# Substitutions in a minibinder against a cyanobacterial MPN domain-containing protein

Target, an MPN domain-containing protein from Cyanophyceae: MNLQISQQYLQQICQQVERHYPQESCGLLLGRVVAQVNCIVEIYPTENSWDEADLTAFAAVSGSASLGGSRRERYAIAPQTLLQVQRQARDRDLQIVGVYHSHPDHPASPSEFDRAIAWPQYSYLILSVLQGQVRDHRSWRLDEQHQFQEEKILYTNAAEIDKSL

Starting minibinder, 85 residues: SLERLKRRLRELLRERYEDVTVEADGDLLIIRAKIPVGPGREEPASVEIDLDLFPADFSDAQFNYGNRPLALAAVAEKIAERRAR

The site on the target has a hydrophobic patch formed by Pro79, Leu82, Leu83 and Trp119, further nonpolar surface at Phe113 and Ile117, and a polar stretch of helix bearing Gln86, Arg87 and Arg90. The starting binder meets it with helix 2 (Gln62, Tyr65, Leu70, Ala73, Glu77), strand 3 (Asp50) and loops (Asp27, Leu53, Pro55). All structures and changes in binding described here are computed, and none has been checked by experiment.

1. D27Q, L28Y and A73N together come out far behind the starting design in the prediction. In the starting binder, Asp27 forms a salt bridge with target Arg90, Leu28 on strand 2 grazes that arginine, and Ala73 rests against target Pro79 and Gln80. The variant cannot be placed reliably on the target. Lost charge pairing and crowding at position 73 are both plausible causes.

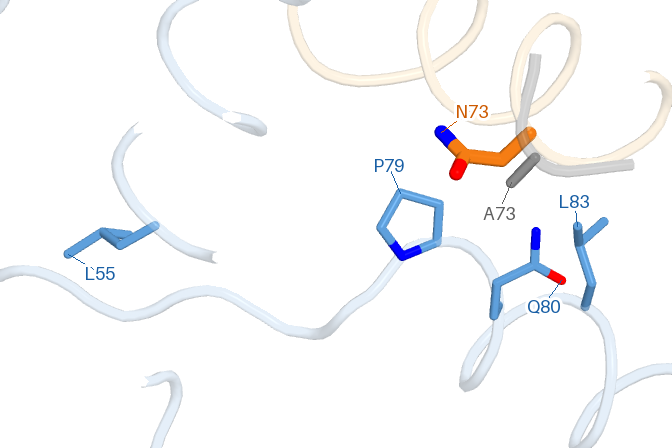
A73N near target Pro79, Gln80 and Leu83, with the old side chain gray, the new one orange and target residues blue. The close-ups each come from a single predicted structure, whose polar contacts are dashed; the discussion ignores those that don't recur across predictions.

2. With L53A and L70A, predicted affinity decreases sharply from that of the start. Both binder leucines lie against target Leu83 and Trp119, with Leu53 also reaching Gln86 and Leu70 reaching Pro79 and Leu82. No dependable binding mode emerges for the variant, probably because methyl groups leave much of the hydrophobic patch uncovered.

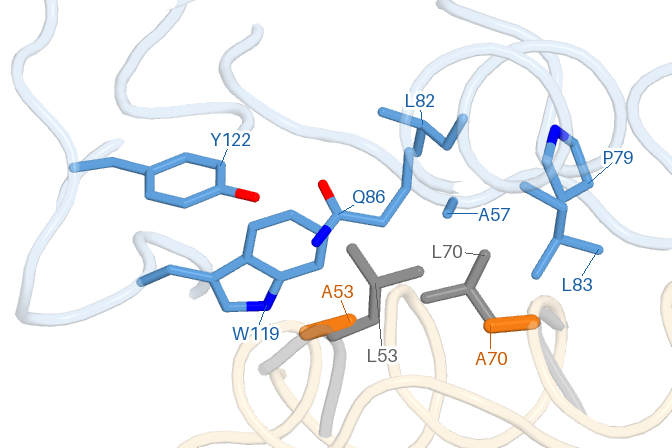
L70A and L53A overlaid on the earlier pose, with target Pro79, Leu82, Leu83, Gln86 and Trp119.

3. The variant carrying Y65L and E77Q is far inferior to the start by the score. Binder Tyr65 originally contacts target Leu67, Phe113 and Ile117, while Glu77 pairs with target Arg87. Leucine lacks the broad aromatic face and glutamine lacks the charge. Either loss could matter, but the modelled complex is too uncertain to show the new contacts.

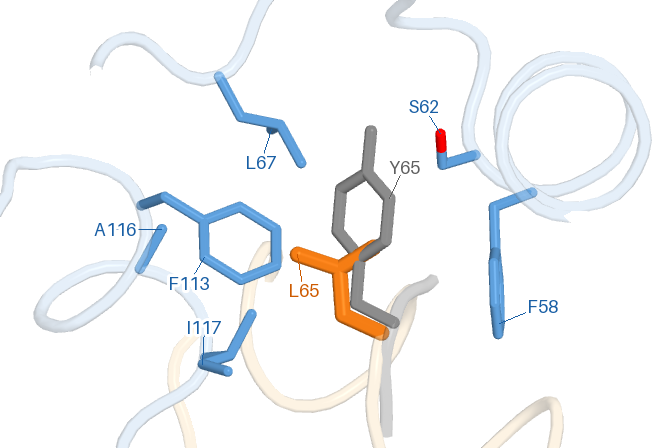
Y65L beside target Leu67, Phe113 and Ile117.

4. D27N, D52N and A73L make the modelled interaction much weaker than at the start. The amides remove the charges of binder Asp27, a partner of target Arg90, and loop residue Asp52, which only skims target Gln86 and Gln95. Leucine may also be too large where Ala73 meets target Pro79 and Gln80. Without a trustworthy pose, these explanations remain inferences.

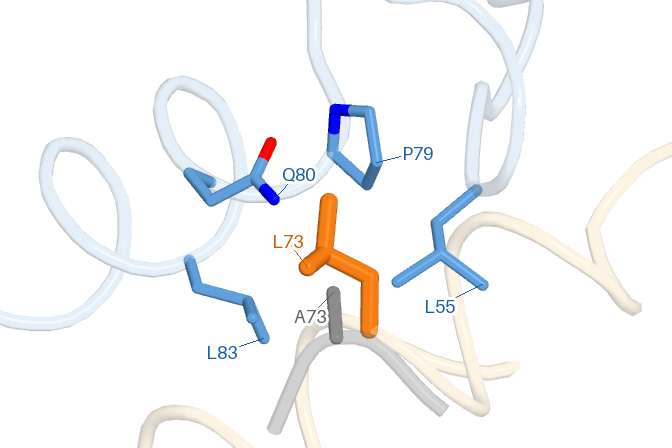
A73L superimposed on the earlier pose, near target Pro79, Gln80 and Leu83.

5. Predicted affinity increases with D57E and L70I, and this variant becomes the best design so far. Binder Ile70 keeps the leucine's contacts with target Leu82, Leu83 and Trp119 but gives up Pro79. Loop position 57 has no persistent target contact as either acid. The branching of isoleucine may suit the patch, although the contacts do not explain the gain or assign it to either substitution.

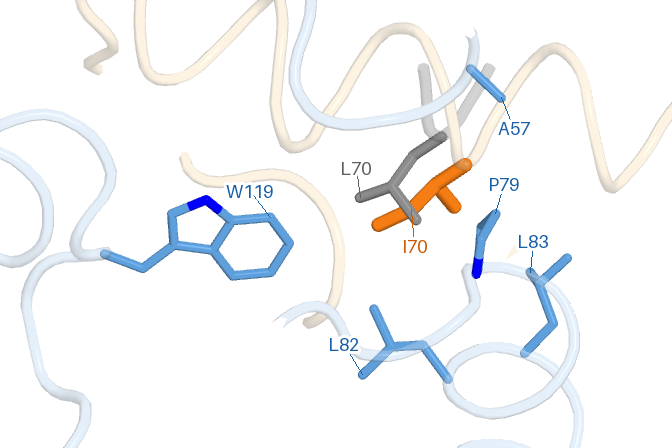
L70I among target Pro79, Leu82, Leu83 and Trp119.

6. Adding D27E, D52Y and N64F puts the variant far behind the best design so far in the prediction. Beforehand, binder Asp27 pairs with target Arg90, Asp52 lies at the fringe of target Gln86, Gln95, Trp119 and Tyr122, and Asn64 on helix 2 has no lasting target contact. The variant's placement is unresolved. A longer acid might misalign the salt bridge, or the new rings might be hard to accommodate.

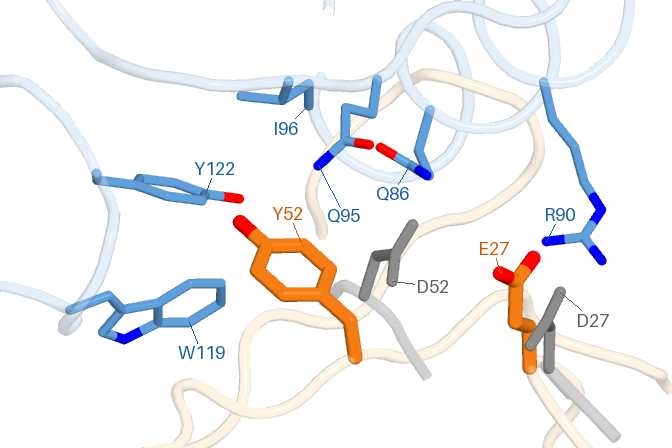
D52Y and D27E overlaid on the earlier pose, with target Gln86, Arg90, Gln95 and Tyr122.

7. The modelled interaction gets much weaker with S59I, A74V and E77D. In the parent, binder loop residue Ser59 brushes target Ala116, Ala74 on helix 2 sits against target Leu83, and Glu77 bridges to target Arg87. The variant yields no credible complex. Valine may crowd the helix contact, and aspartate, although still negative, may be too short to reach the arginine.

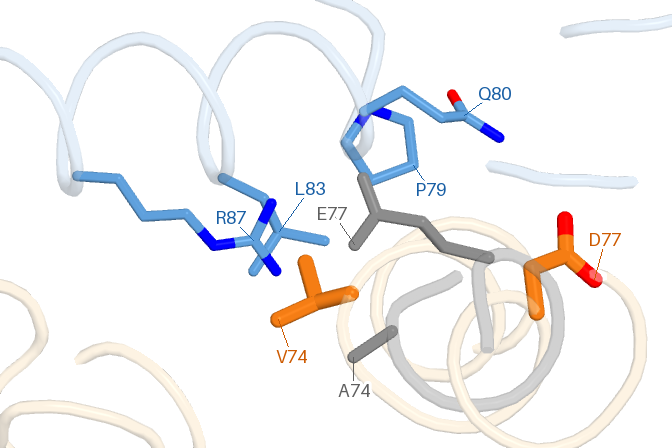
E77D and A74V placed on the earlier pose, beside target Leu83 and Arg87.

8. By the score, the combination of D27N, L28F and A73G is far inferior to the best design so far. It neutralizes a partner of target Arg90, enlarges the neighboring binder side chain, and removes the methyl group that meets target Pro79 and Gln80. Glycine could also loosen helix 2. The predicted arrangement is unreliable, and these effects cannot be separated.

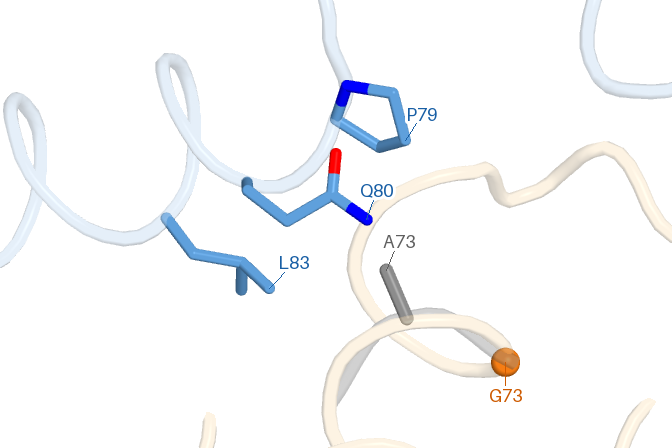
A73G facing target Pro79, Gln80 and Leu83.

9. D52L with R82L comes out ahead in the prediction, and both substitutions are carried forward. Binder Leu52 settles against target Gln95, which the aspartate only approached. Elsewhere, binder Leu28 gains packing with target Arg90, as does binder Leu53 with target Trp119. Binder position 82, on helix 2, has no stable target contact before or after. A nonpolar residue at 52 may seat the loop more closely, though an indirect contribution from R82L cannot be excluded.

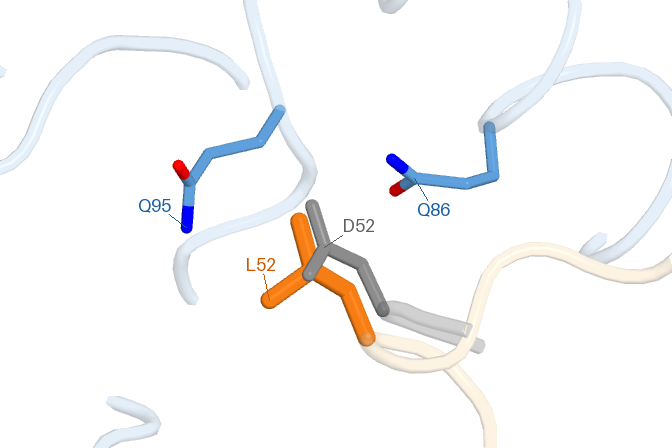
D52L next to target Gln86 and Gln95.

10. With L28F, S59T and N64D, the modelled interaction gets stronger, giving a new best design so far. Binder Phe28 lies against target Arg90 as the leucine did, and Asp27 now adds packing to its salt bridge there. Thr59 remains marginal to target Ala116, and position 64 still makes no steady contact. An aromatic face can pair well with arginine, which may contribute. L28F also occurs in variant 8, suggesting that the loss there comes from D27N or A73G, although the backgrounds differ.

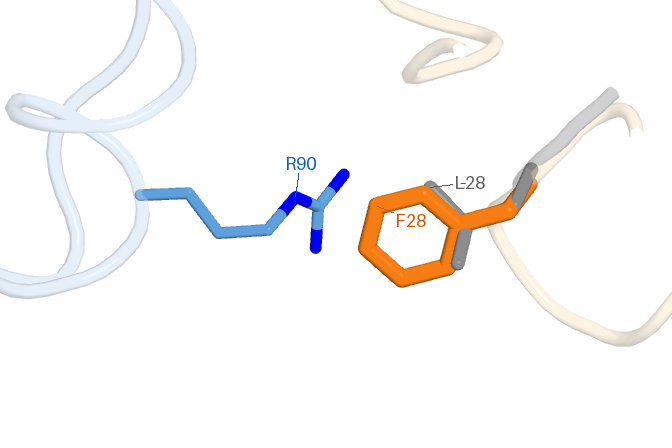
L28F alongside target Arg90.

11. A61M and I70W cause a large decrease in predicted affinity. On helix 2 of the parent binder, Ala61 lightly touches target Ala116 and Ile117, and Ile70 fits against target Leu82, Leu83 and Trp119. The variant has no well-defined position on the target. Tryptophan may overfill a space suited to leucine or isoleucine, and methionine could add crowding of its own.

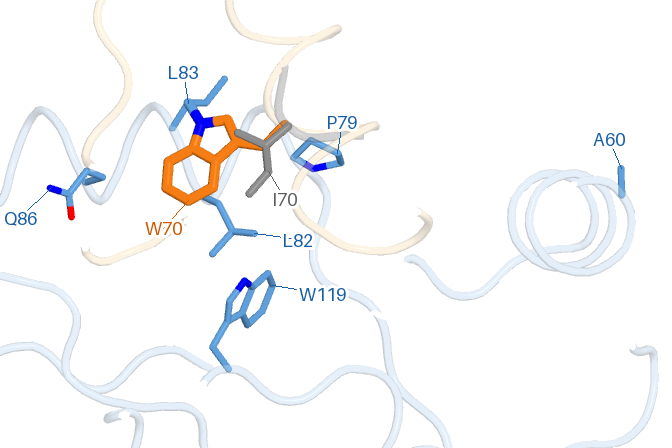
I70W among target Leu82, Leu83, Gln86 and Trp119.

12. Q62K and E77R leave the variant far inferior by the score. Like the glutamine, binder Lys62 contacts target Ile117 and hydrogen-bonds to the backbone of target Ala118, and it also reaches Trp119. At binder position 77, the salt bridge gives way to a positive charge close to target Arg87. Repulsion there is the likelier explanation, though neither substitution is tested alone.

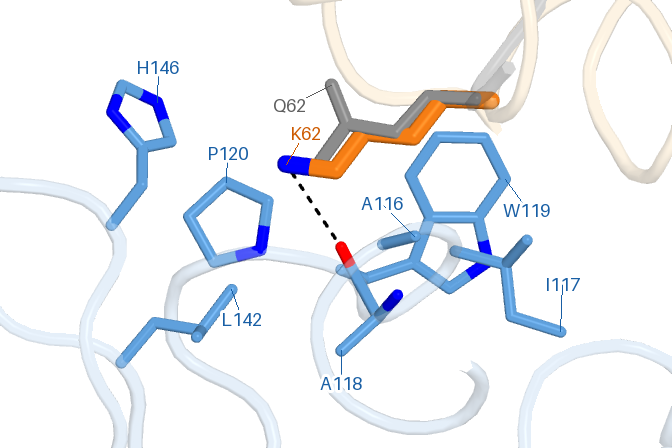
Q62K near target Ile117, Ala118 and Trp119.

13. The variant with D50P, L53K and I70V falls far behind in the prediction. Binder Asp50 ordinarily lies against target Gln86 and Arg90, making a hydrogen bond to the first and a salt bridge to the second, while Leu53 and Ile70 cover target Leu82 and Leu83. No convincing pose is found after the substitutions. Proline cannot supply those polar bonds and may distort strand 3, lysine brings charge to a nonpolar surface, and valine offers less bulk.

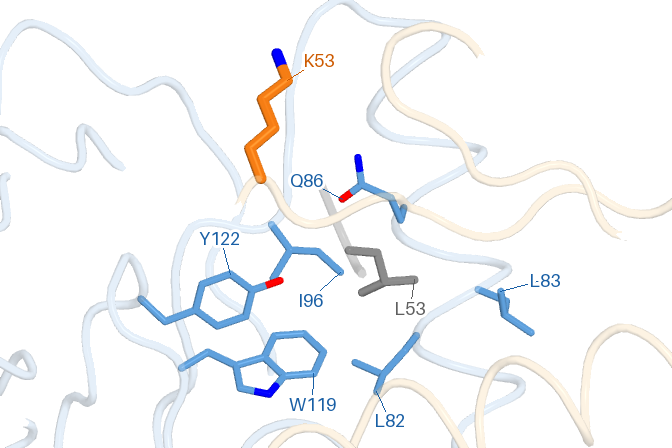
L53K overlaid on the earlier pose, with target Leu82, Leu83, Gln86 and Trp119.

14. Predicted affinity decreases greatly with D27Q, L53Q and E77Q. Binder Gln27 and Gln77 keep only glancing contact with target Arg90 and Arg87, respectively, and the salt bridges at both positions disappear. Binder Gln53 stays against target Gln86 and gains a hydrogen bond to Tyr122, but leaves Leu82 and Leu83. The new bond apparently cannot offset the combined loss of charge pairing and hydrophobic contact.

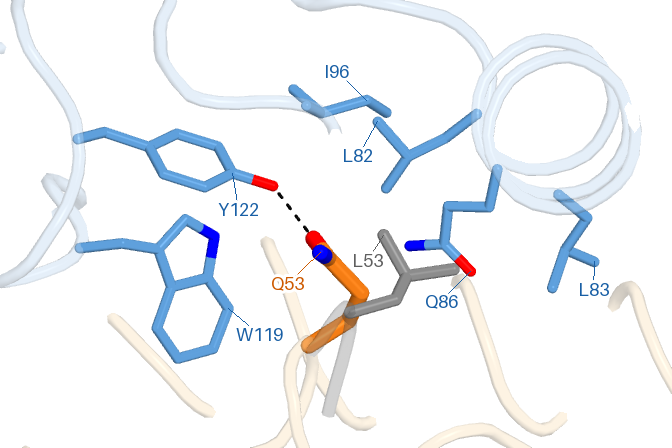
L53Q with target Leu82, Leu83, Gln86 and Tyr122.

15. L53I, Q62D and Y65F make the modelled interaction much weaker than in the best design so far. Binder Ile53 retains the leucine's partners. Asp62 shifts from target Ile117 to Trp119 and Pro120, losing the hydrogen bond to the Ala118 backbone. Phe65 keeps target Ile117 but trades Phe113 for Ser62 and Ala116. Binder Asn67 gains contact with target Trp119 as Ile70 loses it, and Ala73 parts from target Gln80. This suggests that helix 2 is reseated, perhaps because aspartate cannot donate the hydrogen bond.

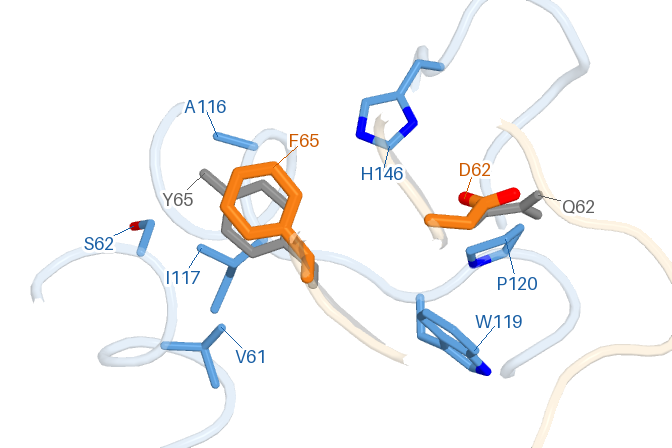
Y65F and Q62D with the old binder overlaid on the new pose, near target Ser62, Ala116, Ile117, Trp119 and Pro120.

The best design overall is variant 10, which carries L28F, D52L, D57E, S59T, N64D, L70I and R82L and is far superior to the start by the score.

Final sequence: SLERLKRRLRELLRERYEDVTVEADGDFLIIRAKIPVGPGREEPASVEIDLLLFPAEFTDAQFDYGNRPIALAAVAEKIAELRAR

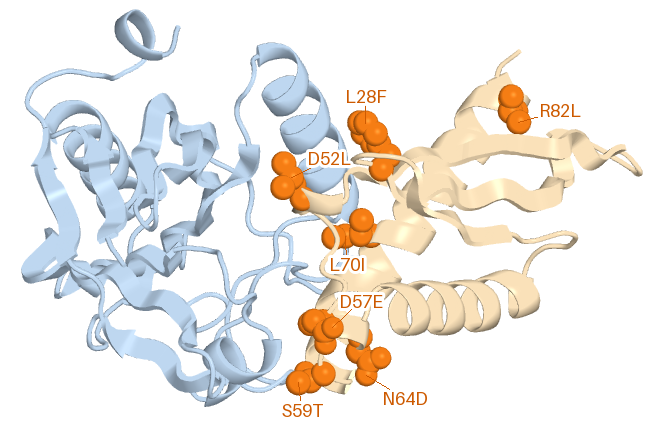
The final complex, with the target pale blue, the binder pale orange and side chains that differ from the start as orange spheres.

The predictions favor a binder that covers the target's hydrophobic patch with medium-sized aliphatic side chains, Leu53 and Ile70, and keeps alanine at 73 and 74, where helix 2 meets the target helix. They favor acids opposite the target's arginines: Asp27 and Asp50 for Arg90, and Glu77 for Arg87. Binder Gln62 supplies a hydrogen bond to the target Ala118 backbone, Tyr65 covers target Phe113 and Ile117, and Pro55, never varied, rests on target Trp119. Binder Phe28 against target Arg90 and Leu52 against target Gln95 both accompany predicted gains.

The predictions disfavor variants that neutralize the arginines' partners, shorten or reverse the acid at binder position 77, put small or polar residues at 53, greatly change the bulk at 70, replace Ala73, or give up the hydrogen bond at 62. Because every variant combines substitutions, each preference for a single position remains an inference.